# Side-chain replacements in a nanobody against a Clostridium HNH endonuclease

Target, a Clostridium HNH endonuclease (possibly a single domain of it): MDKKCIVCGHPYPEEHHVVYRSQQSAMINCPHNKIPLCYEHHRGNKSPHMDRNLDVKYKREFQERLEYLFSIKECYLEGEVQAILMIQKKDVRKIVKTLCVVIMGDDVGYKREDIIKQAMGGRLYG

Starting nanobody (VHH): QVQLVESGGGSVQAGGSLRLSCAASGTILSIDVAGWFRQAPGKEREGVAALFTENGFTYYADSVKGRFTVSLDNAKNTVYLQMNSLKPEDTALYYCAAEILVRLSDGTPKLGIYWGQGTQVTVSA

In silico complex, binder last:
Amino acid sequence: MDKKCIVCGHPYPEEHHVVYRSQQSAMINCPHNKIPLCYEHHRGNKSPHMDRNLDVKYKREFQERLEYLFSIKECYLEGEVQAILMIQKKDVRKIVKTLCVVIMGDDVGYKREDIIKQAMGGRLYG
Amino acid sequence: QVQLVESGGGSVQAGGSLRLSCAASGTILSIDVAGWFRQAPGKEREGVAALFTENGFTYYADSVKGRFTVSLDNAKNTVYLQMNSLKPEDTALYYCAAEILVRLSDGTPKLGIYWGQGTQVTVSA
């Protein structure tokens, strides 16, 4: 395991969830939603928990990543959303159950913008 | 610094095949997501194919499914698009884009999205 704090390079970082459980619980087990931060940068005064601008910065960066991950199609089937986010079936249901559907032949799908907004906890950053 | 360079484009008759390559160079730690996009004259850029390296998931635009295959050679940091049964409507400038973990000059890793400049594919009737 060679992960290091993305701010200072210290070894053995903790995992920080960019989108919090209180914001979207479906994203807690998504690998894309985790960034490595040492104790000081995860829980200290220079952390996203103590610095709103830093919290927003990490959320904007994650949103940009999601925009790329969902950049191939305008609409996605539920199974595609699950595979892209790398989350369990129960969690992808939390993302998509409240979204407007798009008819895709015999299937229903979801607009990428709606998926991203829901994954970000119901709001977009920036 | 990271660069993506596409190659393998050209002219081919309908029904033919081409293999596009996208070589990534620089201080690359990993390629996490690789994608192919295309833009025909007068049209918006559209997605063609994607490969997610973590779970091996691949997926394709409906218009190319069954005819195109995306793959990655991790040892060469090269993404491929095998295009079979080409049609005139496949004519476009093809771009690769990839989410790449790079090592910065101070030794820290950074994940970023990088785009190539494109390679032309022309399919004649």
């Amino acid at each position: 395991m060679d992960k290091k704090c993305i701010v200072c390079g210290h070894p053995y970082p903790e995992e920080h969830h960019v989108v919090y459980r209180s914001q979207q619980s479906a994203m807690i087990n998504c690998p894309h939603n985790k960034i490595p931060l040492c104790y000081e940068h995860h829980r200290g005064n220079k952390s996203p928990h103590m610095d709103r601008n830093l919290d927003v910065k990490y959320k904007r960066e994650f949103q940009e990543r999601l925009e790329y991950l969902f950049s191939i199609k305008e609409c996605y089937l539920e199974g595609e959303v699950q595979a892209i986010l790398m989350i369990q079936k129960k969690d992808v249901r939390k993302i998509v159950k409240t979204l407007c559907v798009v008819i895709m032949g015999d299937d229903v799908g979801y607009k990428r913008e709606d998926i991203i907004k829901q994954a970000m906890g119901g709001r977009l950053y920036g | 610094q990271v660069q993506l360079v596409e190659s393998g484009g050209g002219s081919v008759q309908a029904g033919g095949s081409l293999r596009l390559s996208c070589a990534a160079s620089g201080t690359i730690l990993s390629i996490d997501v690789a994608g192919w996009f295309r833009q025909a004259p007068g049209k918006e850029r559209e997605g063609v194919a994607a490969l997610f390296t973590e779970n091996g998931f691949t997926y394709y635009a409906d218009s190319v499914k069954g005819r195109f295959t995306v793959s990655l050679d991790n040892a060469k940091n090269t993404v491929y698009l095998q295009m079979n049964s080409l049609k005139p409507e496949d004519t476009a400038l093809y771009y690769c884009a990839a989410e790449i973990l790079v090592r910065l000059s101070d030794g820290t890793p950074k994940l970023g999205i990088y785009w190539g400049q494109g390679t032309q594919v022309t399919v004649s009737a």

The target site combines helical residues, including Arg65, Tyr68, Leu69, Ala83 and Ile84, with loop residues such as Lys4, Ile6, Cys8, Ile72 and Met86. Numbering runs sequentially along each chain and follows no antibody scheme.

All structures and binding effects here are computed predictions, not experimental findings. Each trial alters the nanobody's parent sequence, meaning the best design so far. The starting design has no reliable predicted placement on the target.

## Trial 1: Ile113→Tyr

Ile113, in the CDR3 loop, has no dependable contacts to begin with. Should the Ile113→Tyr variant be considered a predicted downgrade from the parent sequence?

Prediction: Yes, a downgrade. The larger aromatic side chain leaves the placement uncertain, so contacts cannot explain the loss.

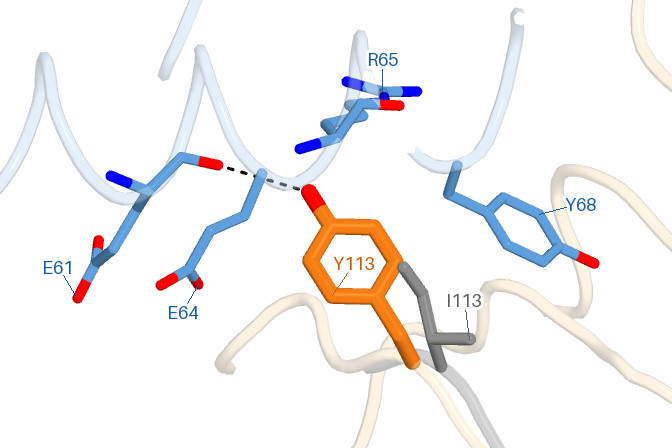
Ile113→Tyr with target Glu64, Arg65 and Tyr68, the old side chain in gray, the new one in orange and target residues in blue. In every panel, a dashed line is a polar contact in that particular model; the text goes by what most predictions agree on, which may be fewer bonds.

## Trial 2: Ala50→Val

Ala50 is a small CDR2 residue with no established partner. Up, down, or flat: predicted binding after Ala50→Val?

Prediction: Down. Valine adds branched bulk near the backbone, and the complex stays unresolved.

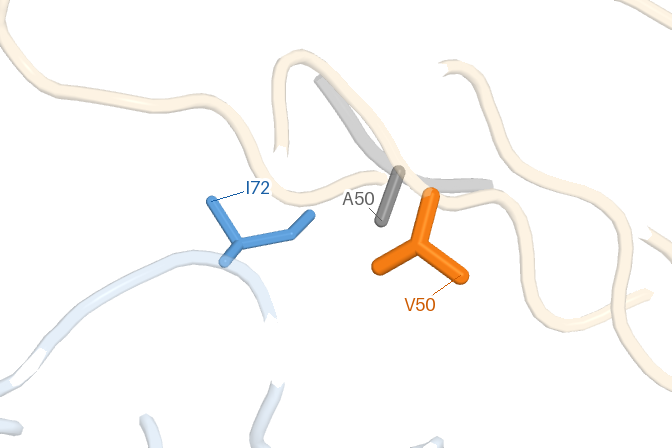
Ala50→Val with target Ile72.

## Trial 3: Val33→Ile

The contacts of Val33, in CDR1, are likewise unknown. Can the Val33→Ile variant out-bind the parent sequence in the model?

Prediction: No, it falls short. Isoleucine is only one carbon larger, and no trustworthy structure shows why that matters.

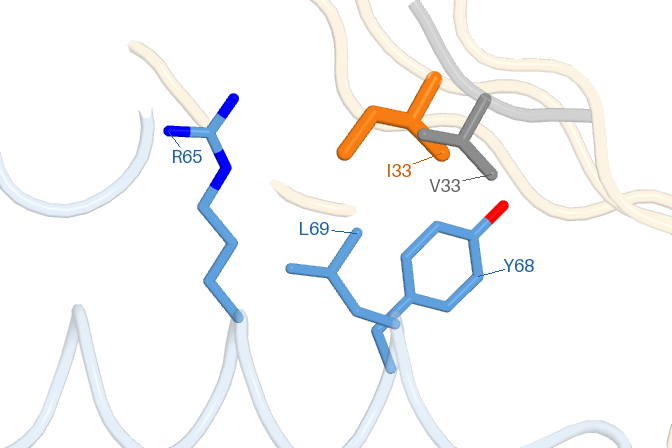
Val33→Ile with target Arg65, Tyr68 and Leu69.

## Trial 4: Leu111→Val

Leu111 lies in CDR3, with no contact yet assignable. True or false: Leu111→Val changes predicted binding very little.

Prediction: False; binding deteriorates. Valine has less hydrophobic reach, but with the placement still uncertain, that explanation is a guess.

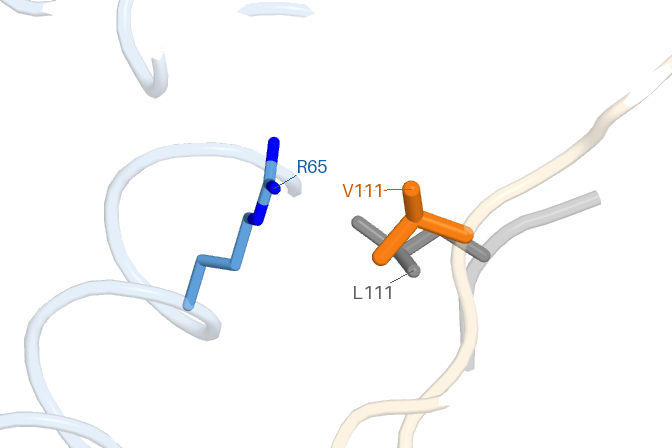
Leu111→Val with target Arg65.

## Trial 5: Asn55→Gly

Asn55 is a polar CDR2 residue whose partners are undetermined. Is Asn55→Gly expected to be a downgrade?

Prediction: Yes, a downgrade. Glycine removes an amide that can form hydrogen bonds, and no dependable binding arrangement emerges.

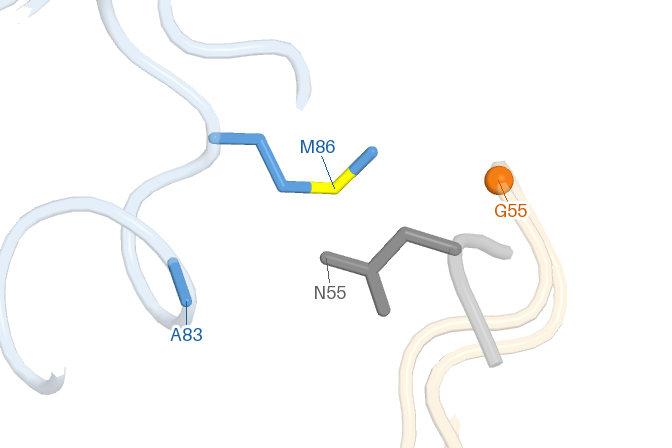
Asn55→Gly with target Ala83 and Met86.

## Trial 6: Phe52→Trp

Phe52, also in CDR2, has no settled contacts. Does Phe52→Trp move predicted binding up, down, or neither?

Prediction: Down. The nanobody still finds no convincing position. The double ring may be too bulky, though no contacts confirm this.

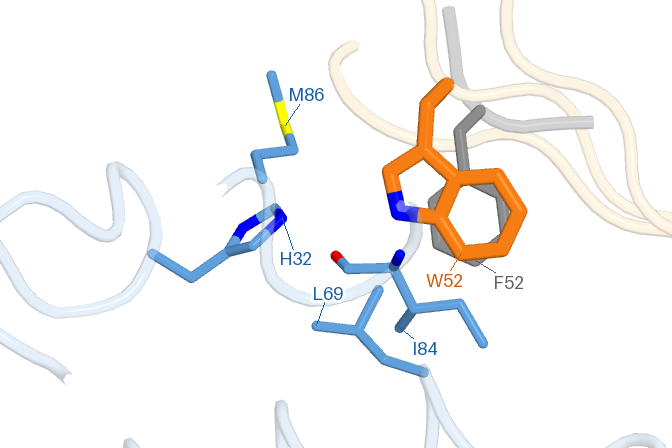
Phe52→Trp with target His32, Leu69, Ile84 and Met86.

## Trial 7: Asn55→Tyr

This replacement exchanges the amide of Asn55, still without a known partner, for an aromatic ring. Can the variant out-bind the parent sequence in the model?

Prediction: No, it falls short. The extra surface yields no reliable interface, leaving the cause open.

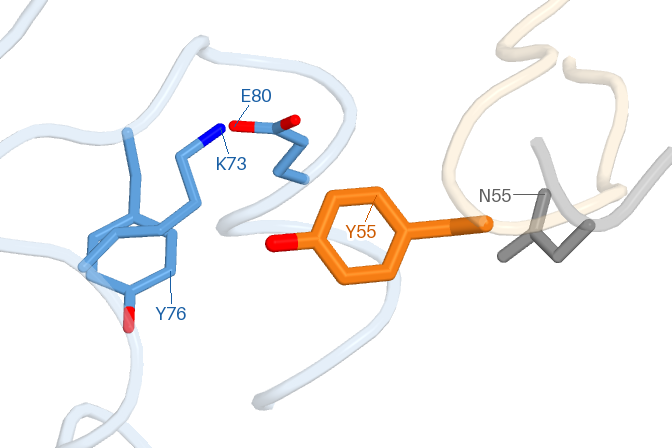
Asn55→Tyr with target Lys73, Tyr76 and Glu80, the old binder overlaid on the new pose.

## Trial 8: Asn55→Asp

Aspartate keeps roughly the shape of Asn55, whose contacts remain unknown, but carries a negative charge. True or false: predicted binding hardly changes.

Prediction: False; it deteriorates, and the placement remains doubtful. Shape alone seems insufficient to replace asparagine. The starting design is still the parent sequence.

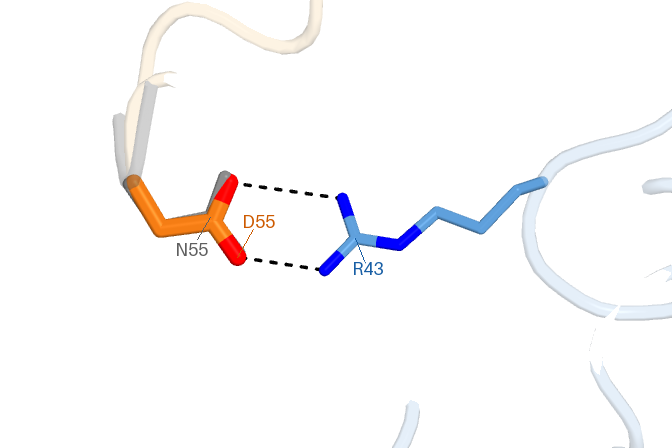
Asn55→Asp with target Arg43, the old binder overlaid on the new pose.

## Trial 9: Phe52→His/Leu101→Phe

Neither Phe52 in CDR2 nor Leu101 in CDR3 has a defined contact. Should replacing both be considered a predicted downgrade?

Prediction: No, a large upgrade, and this variant becomes the parent sequence. The nanobody now adopts a well-defined position, with His52 resting against target Ile84 and Phe101 making no consistent target contact. The smaller ring at 52 may fit better, or Phe101 may help shape CDR3. Since the replacements arrive together, neither can take the credit alone.

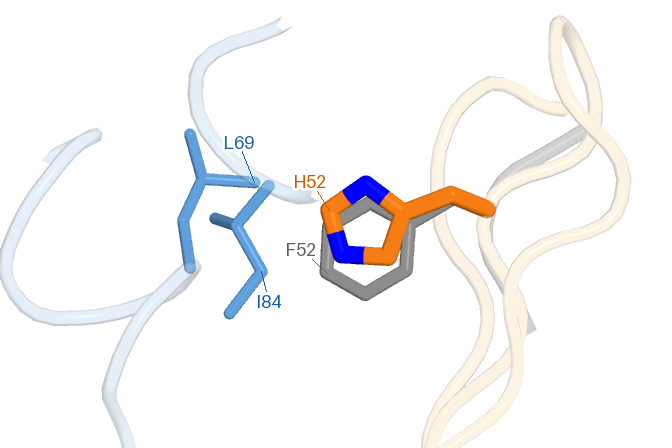
Phe52→His with target Leu69 and Ile84.

## Trial 10: Glu54→Leu

Glu54, in CDR2, lies against target Met86. Up, down, or flat: predicted binding after Glu54→Leu?

Prediction: Down. Leu54 still touches Met86, and nanobody Pro109 gains packing against target Lys4, so the contacts do not explain the decline. Perhaps the position is exposed enough to prefer a charged side chain, despite its hydrophobic neighbor.

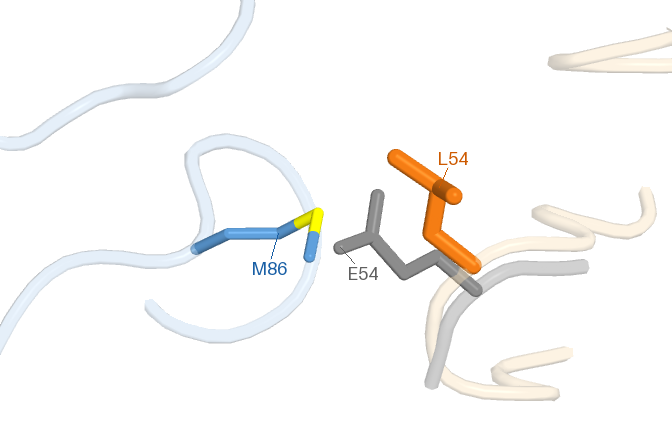
Glu54→Leu with target Met86.

## Trial 11: Asn55→Met/Ile113→Val

Asn55 now hydrogen-bonds to the backbone of target Ala83, while Ile113 leans on target Tyr68. Can the double variant out-bind the parent sequence in the model?

Prediction: No, it falls far short, and its placement becomes unreliable. Methionine lacks the amide for that hydrogen bond, and valine has less reach toward the tyrosine ring. Either change, or both, could be responsible.

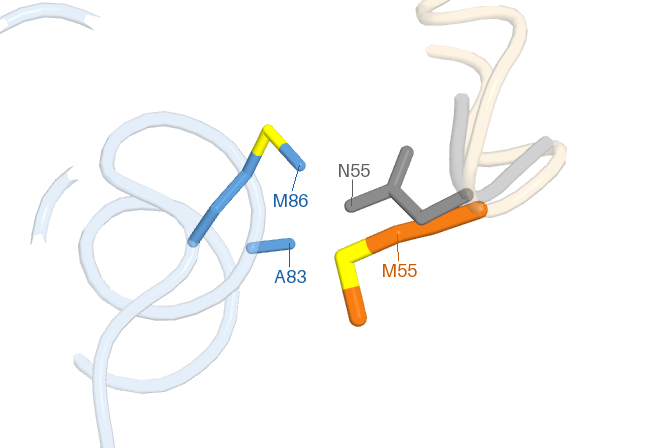
Asn55→Met with target Ala83 and Met86.

## Trial 12: Ile113→Tyr

The replacement from trial 1 now meets a parent sequence in which Ile113 contacts target Tyr68. True or false: it changes predicted binding very little.

Prediction: False; binding deteriorates sharply, and the defined interface is lost. Tyrosine fares worse in both backgrounds, suggesting that the space beside Tyr68 suits a medium-sized aliphatic side chain better than a long, rigid ring.

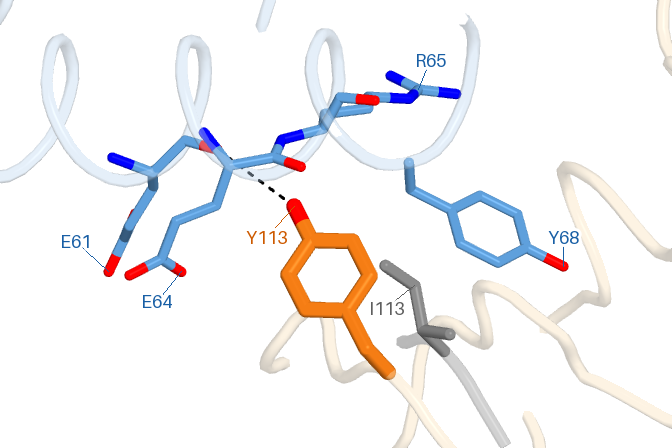
Ile113→Tyr with target Glu61, Glu64, Arg65 and Tyr68.

## Trial 13: Ser30→Arg/Ala97→Val

Ser30, in CDR1, has no lasting target contact. Ala97, at the base of CDR3, touches target Tyr68 and hydrogen-bonds to it through its own backbone. Is this pair of replacements a predicted downgrade?

Prediction: Yes, a large one, with no dependable placement left. Valine could crowd Tyr68 away from the backbone bond, but the new positive charge at 30 cannot be ruled out.

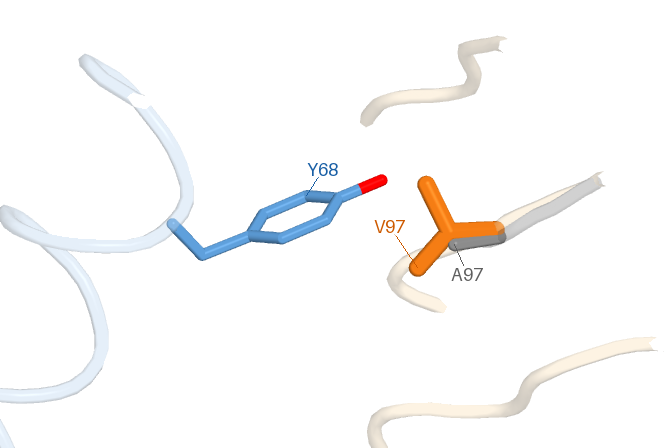
Ala97→Val with target Tyr68, the variant overlaid on the earlier design's pose.

## Trial 14: Pro109→Asp

Pro109, in CDR3, only grazes target Lys4 and Ile6. Does Pro109→Asp move predicted binding up, down, or neither?

Prediction: Up, and the replacement joins the parent sequence. Asp109 brushes target Lys3, Lys4 and Ile6. Nanobody Thr108 gains packing against target Cys8, while nanobody Arg103 approaches the similarly charged target Lys4. Nanobody Asp32 loses a salt bridge to target Arg65, and nanobody Val33 loses a backbone hydrogen bond to target Tyr68.

These mixed changes do not clearly explain the gain. A negative charge plausibly suits the two lysines, although Asp109 forms no salt bridge, and removing proline may also let the loop settle differently.

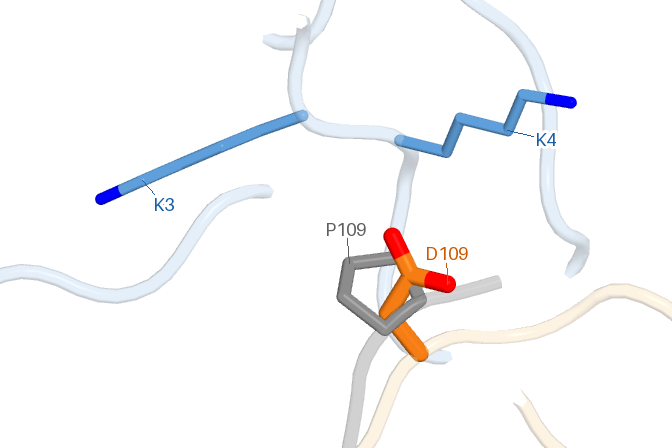
Pro109→Asp with target Lys3 and Lys4.

## Trial 15: His52→Leu

His52 sits against target Ile84. Can the His52→Leu variant out-bind the parent sequence in the model?

Prediction: Yes, it can, and it becomes the new parent sequence. Leu52 keeps the Ile84 contact, although nanobody Ala97 and Glu99 stop packing against target Tyr68. Leucine probably matches the nonpolar isoleucine better than polar histidine does. Taken with the earlier phenylalanine and tryptophan results, this suggests a preference for moderate size as well as hydrophobicity.

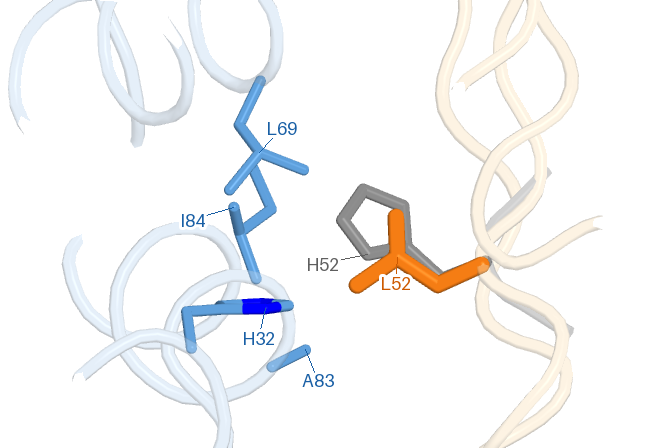
His52→Leu with target His32, Leu69, Ala83 and Ile84.

## Trial 16: Asn55→Trp/Asp109→Ile

Asn55 hydrogen-bonds to the target's Ala83 backbone and touches its Met86, while Asp109 lightly contacts target Lys4 and Ile6. True or false: replacing both changes predicted binding very little.

Prediction: False; binding deteriorates greatly. The nanobody shifts, bringing Trp55 against target Ile6 and Pro36 and leaving Ile109 just within reach of target Tyr68. Nanobody Phe57 loses contact with target Glu80. The new hydrophobic contacts apparently cannot make up for the lost arrangement, but the two replacements' effects cannot be separated.

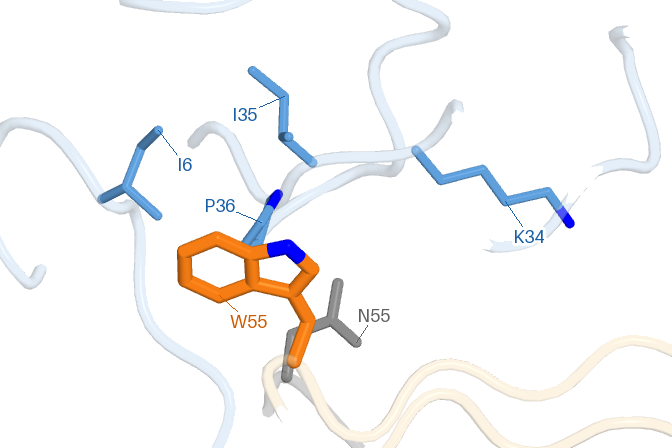
Asn55→Trp with target Ile6, Lys34, Ile35 and Pro36, the old binder overlaid on the new pose.

## Trial 17: Gly35→Ala

The backbone of Gly35, in CDR1, hydrogen-bonds to target Tyr68. Should Gly35→Ala be considered a predicted downgrade?

Prediction: No, essentially a lateral move. Ala35 packs against Tyr68 in place of the hydrogen bond, and the two interactions may be of similar worth. The parent sequence keeps glycine.

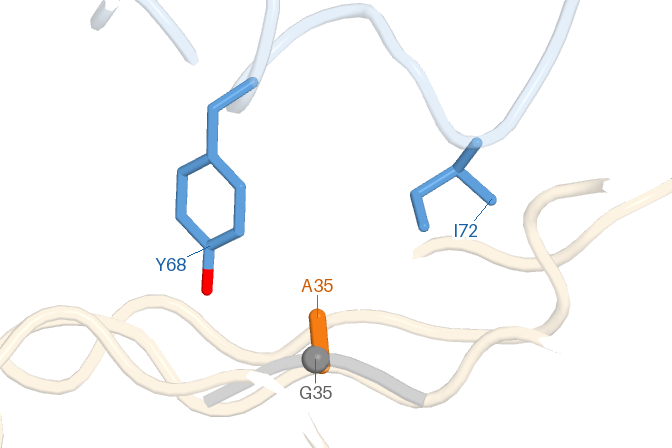
Gly35→Ala with target Tyr68 and Ile72.

## The overall best design

The best design, from trial 15, differs from the start by Phe52→Leu/Leu101→Phe/Pro109→Asp. It is predicted to bind far better and has a confidently modelled interface.

Final sequence: QVQLVESGGGSVQAGGSLRLSCAASGTILSIDVAGWFRQAPGKEREGVAALLTENGFTYYADSVKGRFTVSLDNAKNTVYLQMNSLKPEDTALYYCAAEIFVRLSDGTDKLGIYWGQGTQVTVSA

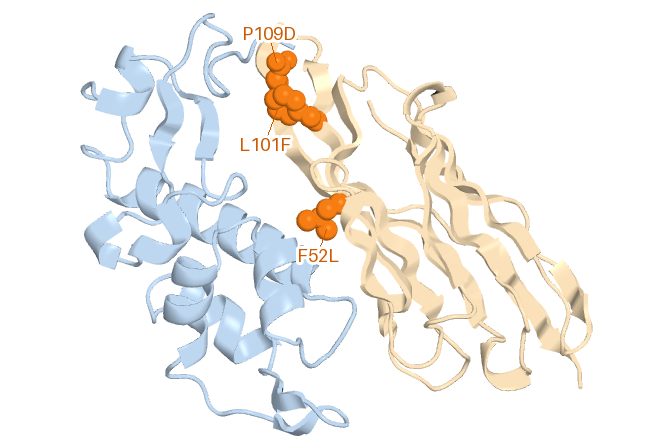
The whole final complex, with the target in pale blue, the binder in pale orange and side chains that differ from the start as orange spheres.

## What this target wants from a binder

The predictions favor a close fit around target Tyr68. Nanobody Val33, framework Phe37 and Ile113 pack against it, while the backbones of Gly35 and Ala97 supply hydrogen bonds. Isoleucine is preferred over tyrosine at 113, and position 35 tolerates alanine. Keeping 97 small looks prudent, though valine is tested only in a pair. Nearby, target Arg65 meets nanobody Leu111 and forms a salt bridge with nanobody Glu99.

CDR2 covers a largely hydrophobic patch, where the predictions favor a medium-sized nonpolar residue at 52 against target Ile84. Nanobody Ala50 contacts target Ile72, and the aromatic Phe57 and Tyr59 extend the packing around Ile84, with Tyr59 also hydrogen-bonding to the target's Leu69 backbone. Polar residues matter here too: glutamate beats leucine at 54, and every variant that replaces Asn55, the partner of the target's Ala83 backbone, fares worse.

Near the target's N-terminal lysines, the predictions favor aspartate over proline at 109, with nanobody Thr108 resting on target Cys8. Phe101 is carried along, but its separate value is unknown.

The predictions discourage added bulk at 33, 50, 52 and 113, shortening Leu111, and trading the polar side chains at 54 and 55 for hydrophobic ones. The evidence for 33, 50 and 111, and for bulk at 52, is weaker because it comes from designs with uncertain placement.